The target was a helix-turn-helix transcriptional regulator from Chloroflexota, or possibly one domain of it.

Target sequence: MSVQIIKEGGVPAYAVMPYDEYLHLLGKIEDAEDIQEANEIRARIERGEEEMIPASLMRALVNGERPLRLWREYRGLTLQTLADRVGISKSYLSQIETGDRDGSIDVMKRLAAALDVSLDDII

Starting binder sequence: MTYAELFDRYFDKIENSPDEAERELKRLLAEEQNPQARYLIRSMLRLVRFVKNPGYPPGYFTFKFRYFGAPQ

Structure prediction before any mutation:
Amino acid sequence: MSVQIIKEGGVPAYAVMPYDEYLHLLGKIEDAEDIQEANEIRARIERGEEEMIPASLMRALVNGERPLRLWREYRGLTLQTLADRVGISKSYLSQIETGDRDGSIDVMKRLAAALDVSLDDII
Amino acid sequence: MTYAELFDRYFDKIENSPDEAERELKRLLAEEQNPQARYLIRSMLRLVRFVKNPGYPPGYFTFKFRYFGAPQ
């Protein structure tokens, strides 16, 4: 890496390098950040703070299928059973799953708790 | 390109040829200047690197990388 230092008042102020070397350096920083993030997620799994899921469920979630329905079905719960646990009607839960109606923040928190997922996993 | 399209393109390579998937994604990232596209590629790279670590059952992922790749 070739770097030219420009000083102001005897103190280093600027560094100049070829643009392609600058891009290479940025790429290395991004690479290190991404590796660290992957390791942090792995550490959370080892501590029981993160759940691994089957590739088929991951694919369904990524493809934009309704996350609340996907998690309910993955947990093996019927609409009626989940609605009963949360204290809402089956009809209201169905409307939240299809997006026909928004659940209140309190209802969504109770749904996440009943499904043993975070709120972010179902919104 | 969306995260879903990128994930579908590399779905089989993530587990079967993760080194190849990583090399291809790094090449794509080096050429991409659009910040949203770069974010999606980096999210996929994080997933590939997660899968490459030993000790996890085949066919299992964490969907946190999907969340980081969501469109803005």
């Amino acid at each position: 890496m070739s770097v030219q230092i420009i000083k102001e008042g005897g103190v280093p102020a600027y560094a100049v390098m070829p643009y392609d070397e600058y891009l290479h350096l940025l790429g290395k920083i991004e690479d290190a950040e991404d590796i660290q993030e992957a390791n942090e997620i792995r550490a959370r799994i080892e501590r029981g703070e993160e759940e691994m899921i089957p590739a088929s469920l991951m694919r369904a979630l990524v493809n934009g299928e309704r996350p609340l329905r996907l998690w309910r079905e993955y947990r093996g719960l019927t609409l009626q059973t989940l609605a009963d646990r949360v204290g809402i009607s089956k009809s209201y839960l169905s409307q939240i799953e299809t997006g026909d109606r928004d659940g209140s923040i309190d209802v969504m928190k109770r749904l996440a708790a009943a499904l043993d997922v975070s709120l972010d996993d179902i919104i | 390109m969306t995260y879903a399209e990128l994930f579908d393109r590399y779905f089989d390579k993530i587990e079967n040829s993760p080194d190849e998937a990583e090399r291809e994604l790094k090449r794509l990232l080096a050429e991409e200047q659009n910040p949203q596209a770069r974010y999606l590629i980096r999210s996929m790279l994080r997933l590939v690197r997660f899968v490459k670590n030993p000790g996890y059952p085949p066919g299992y992922f964490t969907f946190k990388f999907r969340y980081f790749g969501a469109p803005q």

Every structure and binding outcome described here was predicted by computation, not measured.

## Design 1: R46->I

The R46->I mutant showed enhanced predicted binding. On the binder's third helix, R46 had lain against target D34 and E37, forming a salt bridge with D34. Isoleucine gave up that bridge, kept both neighbors and added target A38. A compact nonpolar group apparently suited this spot better than a long cation, despite the acids nearby. This design became the parent, the best so far and the basis for further substitutions.

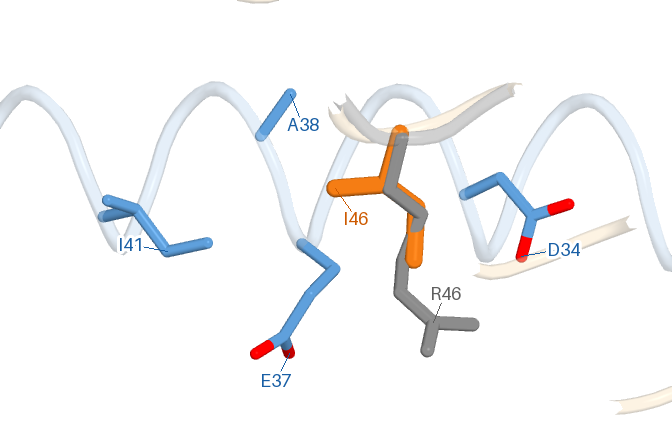
R46->I beside target D34, E37, A38 and I41, with the old side chain gray, the new one orange and target residues blue. The close-ups each come from a single predicted structure, whose polar contacts are dashed; a bond that most other predictions lack is treated as absent in the text.

## Design 2: F7->Y

Introduced into the parent, F7->Y left predicted binding about the same. F7, on the binder's first helix, had touched target M58, R59 and V62. Tyrosine retained the first two, while binder K64 lost touch with target E50. The added hydroxyl found no hydrogen-bond partner on the target, and the parent was kept.

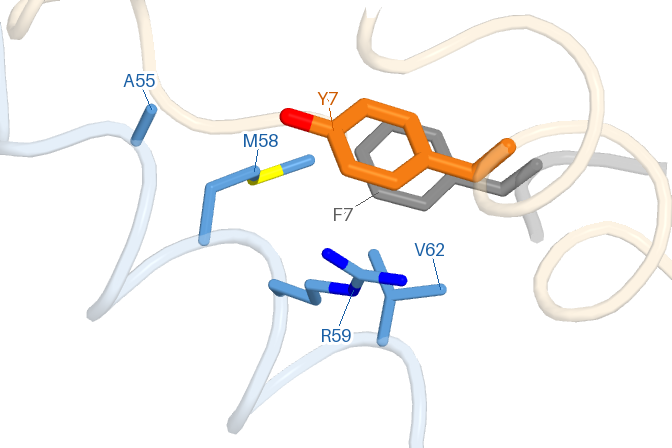
F7->Y with target A55, M58, R59 and V62.

## Design 3: F11->M

F11->M was probably a neutral change, according to the prediction. Methionine rested against target A55 and R59, just as this first-helix phenylalanine had. A flexible nonpolar chain could apparently stand in for the ring, but F11 stayed.

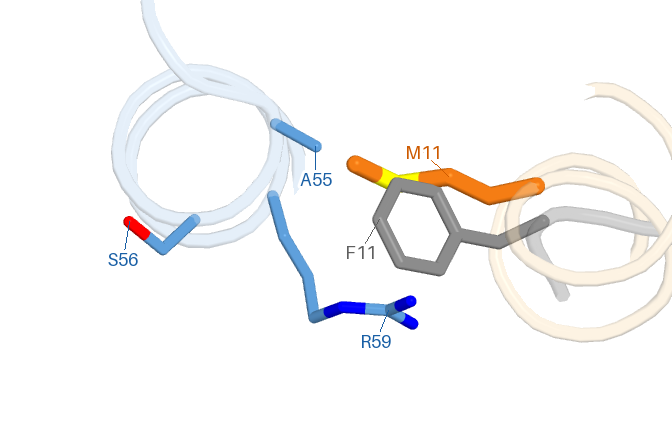
F11->M near target A55, S56 and R59.

## Design 4: F50->V

For F50->V, the model indicated a probable improvement in binding. The ring, on the binder's third helix, had contacted target I41, R42 and I45, whereas valine settled against A38 and I41. The gain came despite the loss of a salt bridge from binder K26 to target D31 and of the contact between binder K64 and target E50. A smaller branched residue may have let the two helices fit together more comfortably. V50 joined I46 in the new parent.

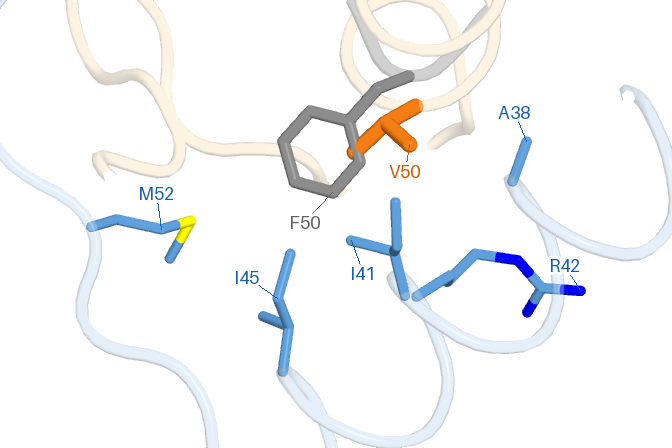
F50->V among target A38, I41, R42, I45 and M52.

## Design 5: Q72->Y

The Q72->Y mutant preserved predicted binding. Neither side chain made a lasting target contact from the binder's C-terminal tail, which plausibly explained the indifference. Elsewhere, binder Y56 gained a contact with target I45, but the substitution was not retained.

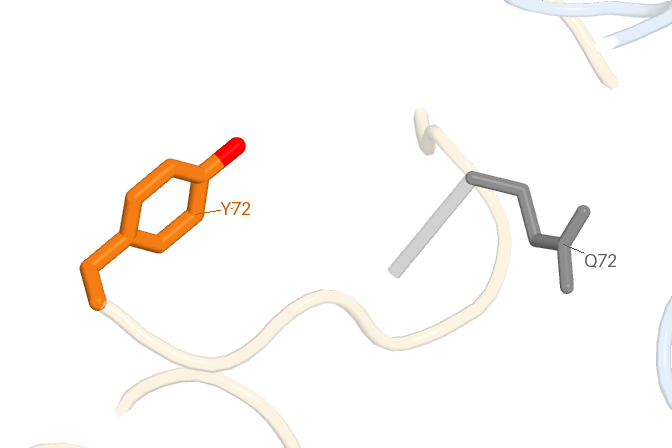
Q72->Y, with the old binder superimposed on the new pose and no target residue near enough to draw.

## Design 6: Y3->V

Placed in the parent, Y3->V made little difference to modelled binding. Valine still reached target V62 from the start of the binder's first helix, suggesting that this contact needed no large ring. Binder A4 lost its own contact with V62, and binder Y56 picked up target I45. The parent stood.

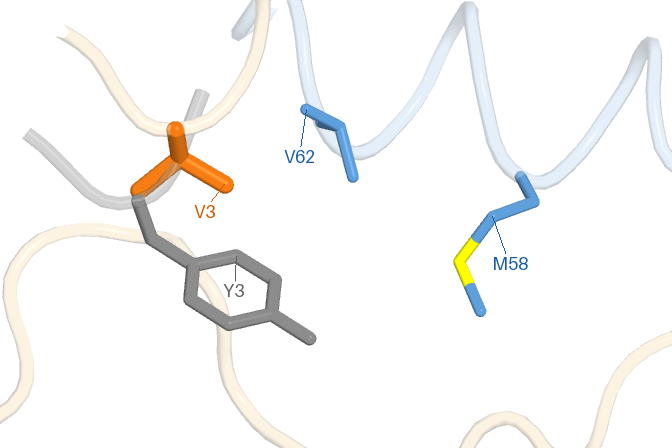
Y3->V beside target M58 and V62.

## Design 7: I46->E

I46->E was predicted to give a far worse binder. Isoleucine had nestled against target D34, E37 and A38, but with glutamate the binder could not be placed reliably, so no new contacts could be described. The likely cause was a negative charge brought up to two target carboxylates, compounded by the loss of nonpolar surface. I46 was kept.

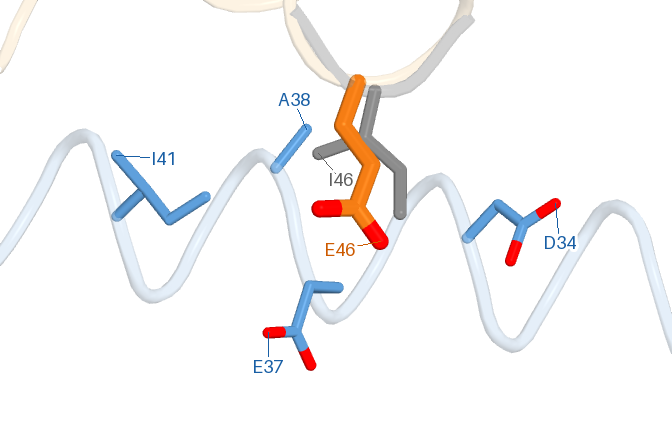
I46->E, superimposed on the parent's pose, with target D34, E37, A38 and I41.

## Design 8: F65->W

For F65->W, the computed outcome was a probable draw. In the parent, this residue of the binder's fourth helix had leaned on target L61. The larger indole only grazed target D121, and binder T62 lost its hydrogen bond to target E50. These contacts did not explain why the losses cost so little. The parent was unchanged.

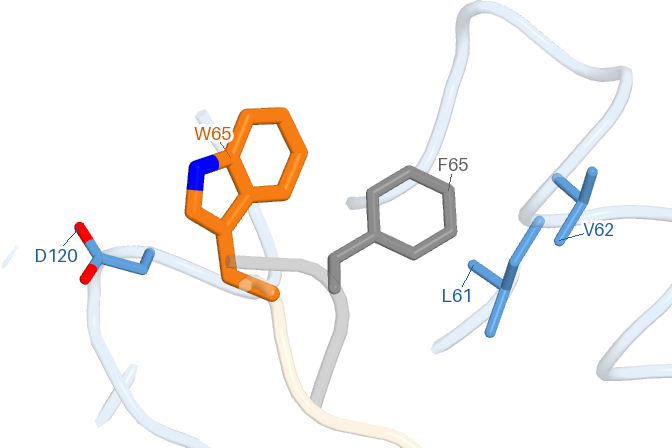
F65->W near target L61, V62 and D120.

## Design 9: I46->T

The I46->T mutant roughly maintained predicted binding. Of isoleucine's target partners, D34, E37 and A38, threonine held only A38. Meanwhile, binder F68 reached target E37 and binder Y56 reached target I45, perhaps compensating. Threonine is branched like isoleucine and uncharged, so some polarity seemed acceptable where a carboxylate had not been. It was not carried forward.

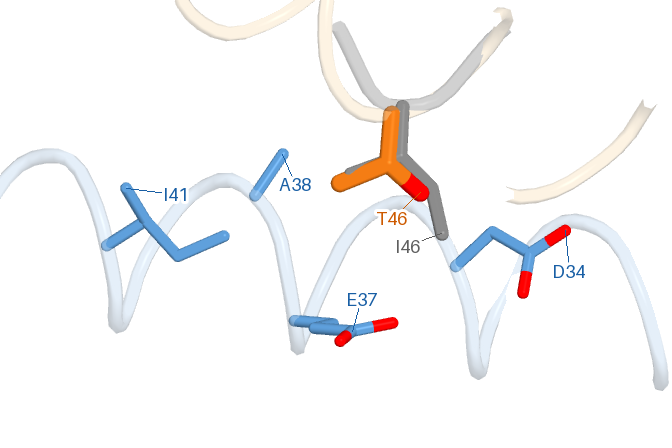
I46->T facing target D34, E37, A38 and I41.

## Design 10: I46->V

Swapped into the parent, I46->V did not appreciably alter predicted binding. Valine, one carbon smaller, kept the contacts with target D34, E37 and A38. The three best-performing residues at this position were thus all uncharged, branched at the beta carbon and in touch with A38, which suggested a preference for compact shape. Isoleucine remained.

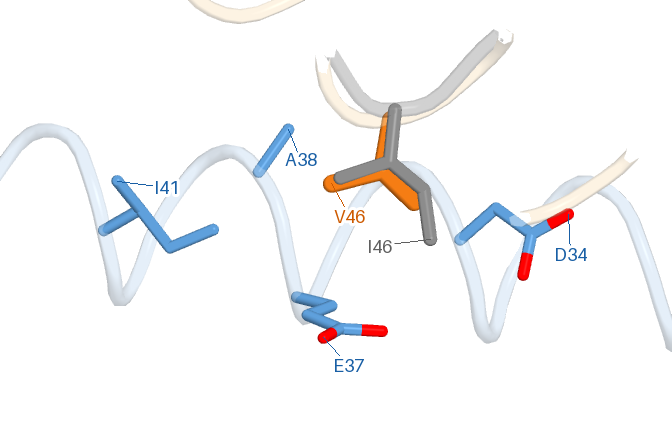
I46->V against target D34, E37, A38 and I41.

## Design 11: F7->L

F7->L emerged from the calculation as a probably neutral change. In the current parent, F7 had touched target M58 and R59. Leucine kept only M58, while binder F65 gained target I41. Phenylalanine, tyrosine and leucine all met M58, so covering that methionine may have mattered more than aromaticity. F7 was retained.

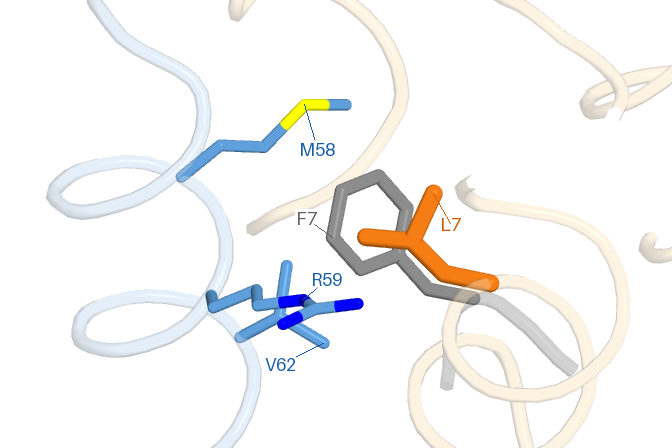
F7->L alongside target M58, R59 and V62.

## Design 12: F63->A

For F63->A, the prediction was a large improvement in binding. F63, on the binder's fourth helix just beyond its short strand, had contacted target I53, W71 and D121. Alanine kept only I53 of these, but its backbone formed a hydrogen bond with the backbone of target E51. This extended the pairing that already linked binder G59 to target A55 and binder F61 to target I53.

The bulky ring had probably held the two main chains apart. Other contacts appeared as well: binder D8 hydrogen-bonded to target N63, binder Y56 met target I45, and binder F65 met target M58. The design, now carrying I46, V50 and A63, became the parent.

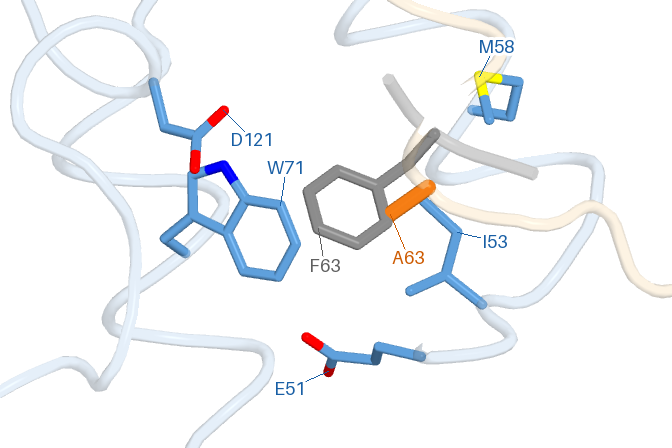
F63->A amid target E51, I53, M58, W71 and D121.

## Design 13: F61->M

The F61->M mutant left predicted binding essentially intact. On the binder's strand, methionine reproduced both the backbone hydrogen bond to target I53 and the contacts with A55 and M58, although binder A63 slipped away from I53. The main-chain bond needed no ring, and either nonpolar side chain seemed adequate beside it. The parent kept F61.

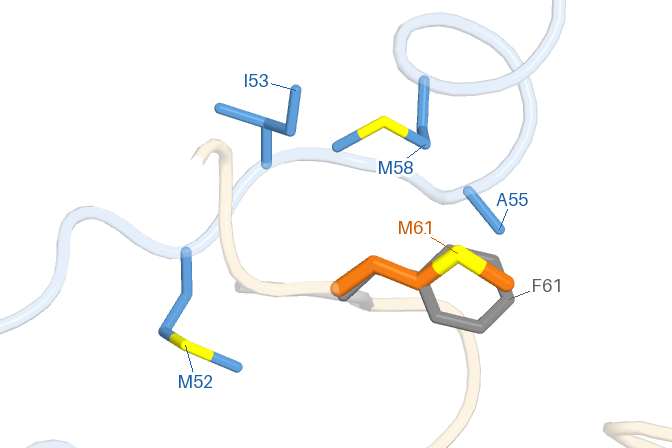
F61->M with target M52, I53, A55 and M58.

## Design 14: D8->N

Made in the parent, D8->N had no clear effect on computed binding. From the binder's first helix, aspartate had formed a salt bridge with target R59 and a hydrogen bond with target N63. The neutral amide kept only the hydrogen bond, and binder A4 lost contact with N63. The charge pair appeared dispensable, though D8 stayed.

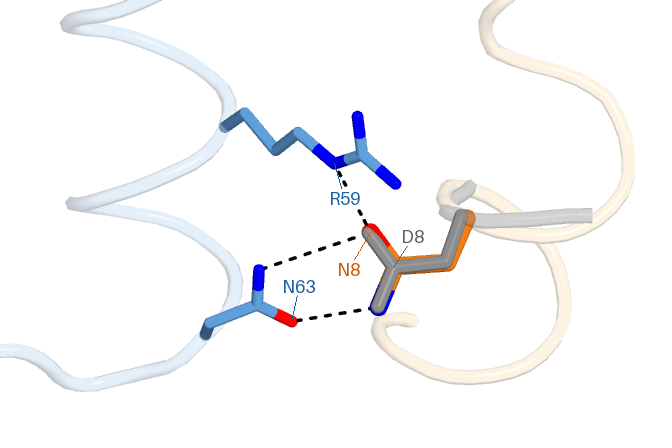
D8->N next to target R59 and N63.

## Design 15: N53->Q

N53->Q was predicted to be a broadly neutral change. The asparagine, in the loop after the binder's third helix, had rested on target R42. The longer glutamine kept that contact and added hydrogen bonds to target N39 and R42, the latter involving backbone. Binder P54 and G55 also gained backbone hydrogen bonds with target R42, and binder Y56 touched it. The extra bonds brought no evident advantage, perhaps because they merely replaced bonds to water, and the substitution was set aside.

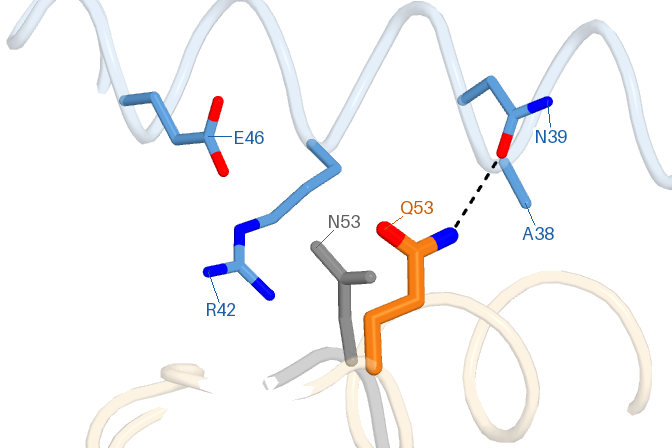
N53->Q near target A38, N39, R42 and E46.

## Design 16: Y60->F

For Y60->F, the model pointed to a probable tie. Both rings lay across target M52, I53 and P54 from the binder's strand. The nonpolar ring therefore seemed to do the work, with little help from the hydroxyl. Y60 remained in the parent.

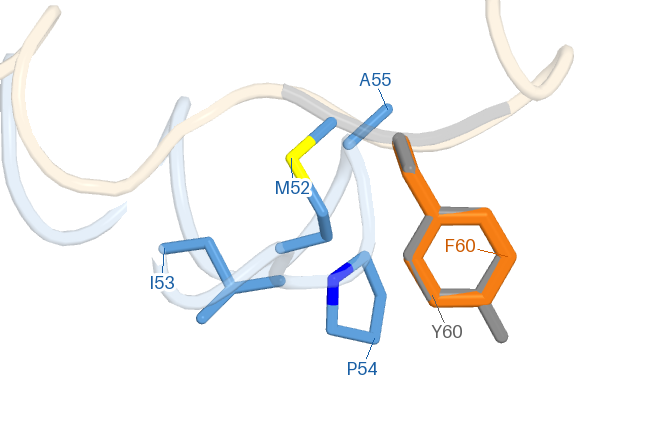
Y60->F over target M52, I53, P54 and A55.

## Design 17: F11->K

The F11->K mutant showed greatly diminished predicted binding. Phenylalanine had covered target A55 and R59, whereas lysine held no stable contact. Its neighbors shifted: binder F7 exchanged target V62 for A55, and binder D8 lost its hydrogen bond to target N63 while settling against R59. Farther off, binder T62 left target I45, and binder R49 gained a backbone hydrogen bond with target R42.

Since methionine had been tolerated, loss of the ring alone was an unlikely cause. More probably, lysine's charge was unwelcome beside target R59 and left a nonpolar patch uncovered. F11 was kept.

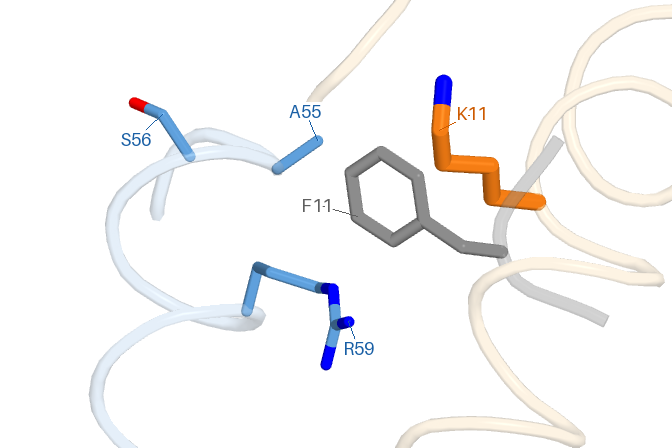
F11->K by target A55, S56 and R59.

## Design 18: Y67->N

Introduced into the parent, Y67->N scarcely changed modelled binding. Tyrosine had reached from the binder's fourth helix to hydrogen-bond with target S118 and D121. The shorter asparagine merely brushed target D120 and D121, implying that those bonds contributed little overall. The parent was retained.

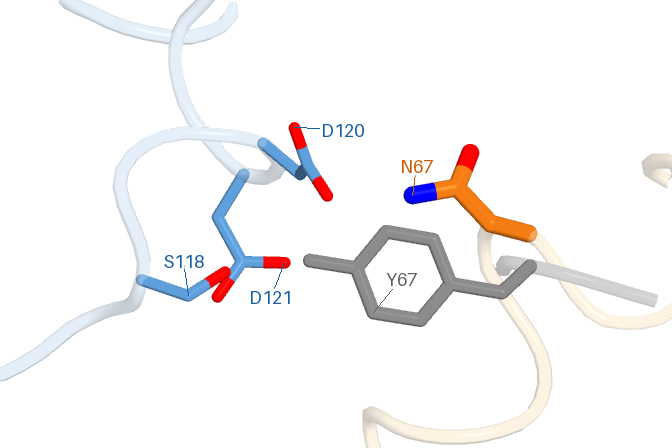
Y67->N opposite target S118, D120 and D121.

## Design 19: Y56->R

Y56->R was expected to give a worse binder. In the loop before the binder's strand, tyrosine had spanned target I45 and M52, but arginine kept only M52. Binder A63 gained target W71, while binder D8, T62 and Y67 lost their links to target N63, E50 and S118, respectively. A charged, flexible chain was probably a poorer cover for two hydrophobic residues than a flat ring. Y56 stayed.

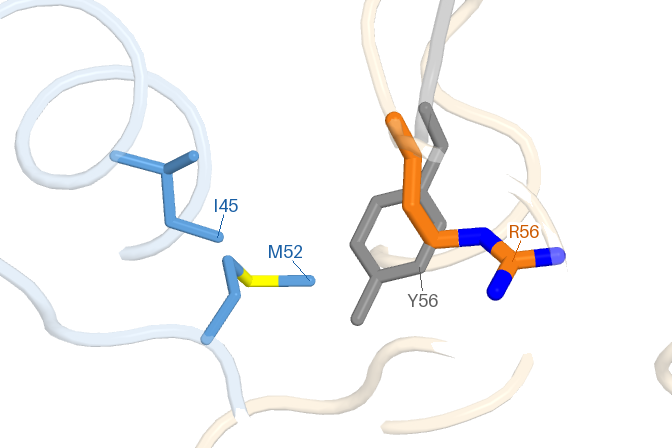
Y56->R with target I45 and M52.

## The final design

The best design was design 12, which carried R46->I + F50->V + F63->A. Its interface was modelled with confidence, and its predicted binding was far better than that of the starting binder.

Final binder sequence: MTYAELFDRYFDKIENSPDEAERELKRLLAEEQNPQARYLIRSMLILVRVVKNPGYPPGYFTAKFRYFGAPQ

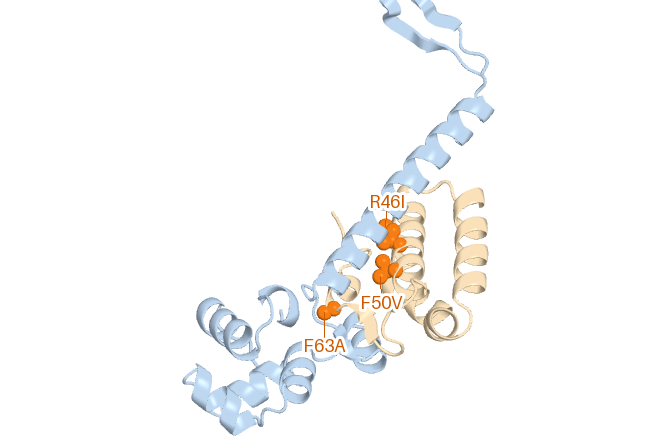
The whole final complex, with the target pale blue, the binder pale orange and the side chains that differ from the start shown as orange spheres.

The predictions favored close fit over bulk. Binder positions 59, 61 and 63 paired through their backbones with target A55, I53 and E51, and alanine served much better than phenylalanine at 63. Facing target A38, binder position 46 did best with a compact, uncharged, branched residue, and position 50 did better with valine than with phenylalanine.

They also favored nonpolar cover on the target's hydrophobic patches. On the binder, that meant phenylalanine or methionine at 11 and 61, a ring or leucine at 7, tyrosine over arginine at 56, and either ring tried at 60. Binder R38, R42 and R49 formed salt bridges with the target's acidic stretch from E30 to D34, and binder R66 with target D121, but their importance was untested. Side-chain hydrogen bonds and salt bridges gained or lost at binder positions 8, 53 and 67 mattered little.

The features to avoid, as predicted, were an acid at binder position 46 beside target D34 and E37, a positive charge at binder position 11 or 56, and a bulky ring where the two backbones could otherwise meet.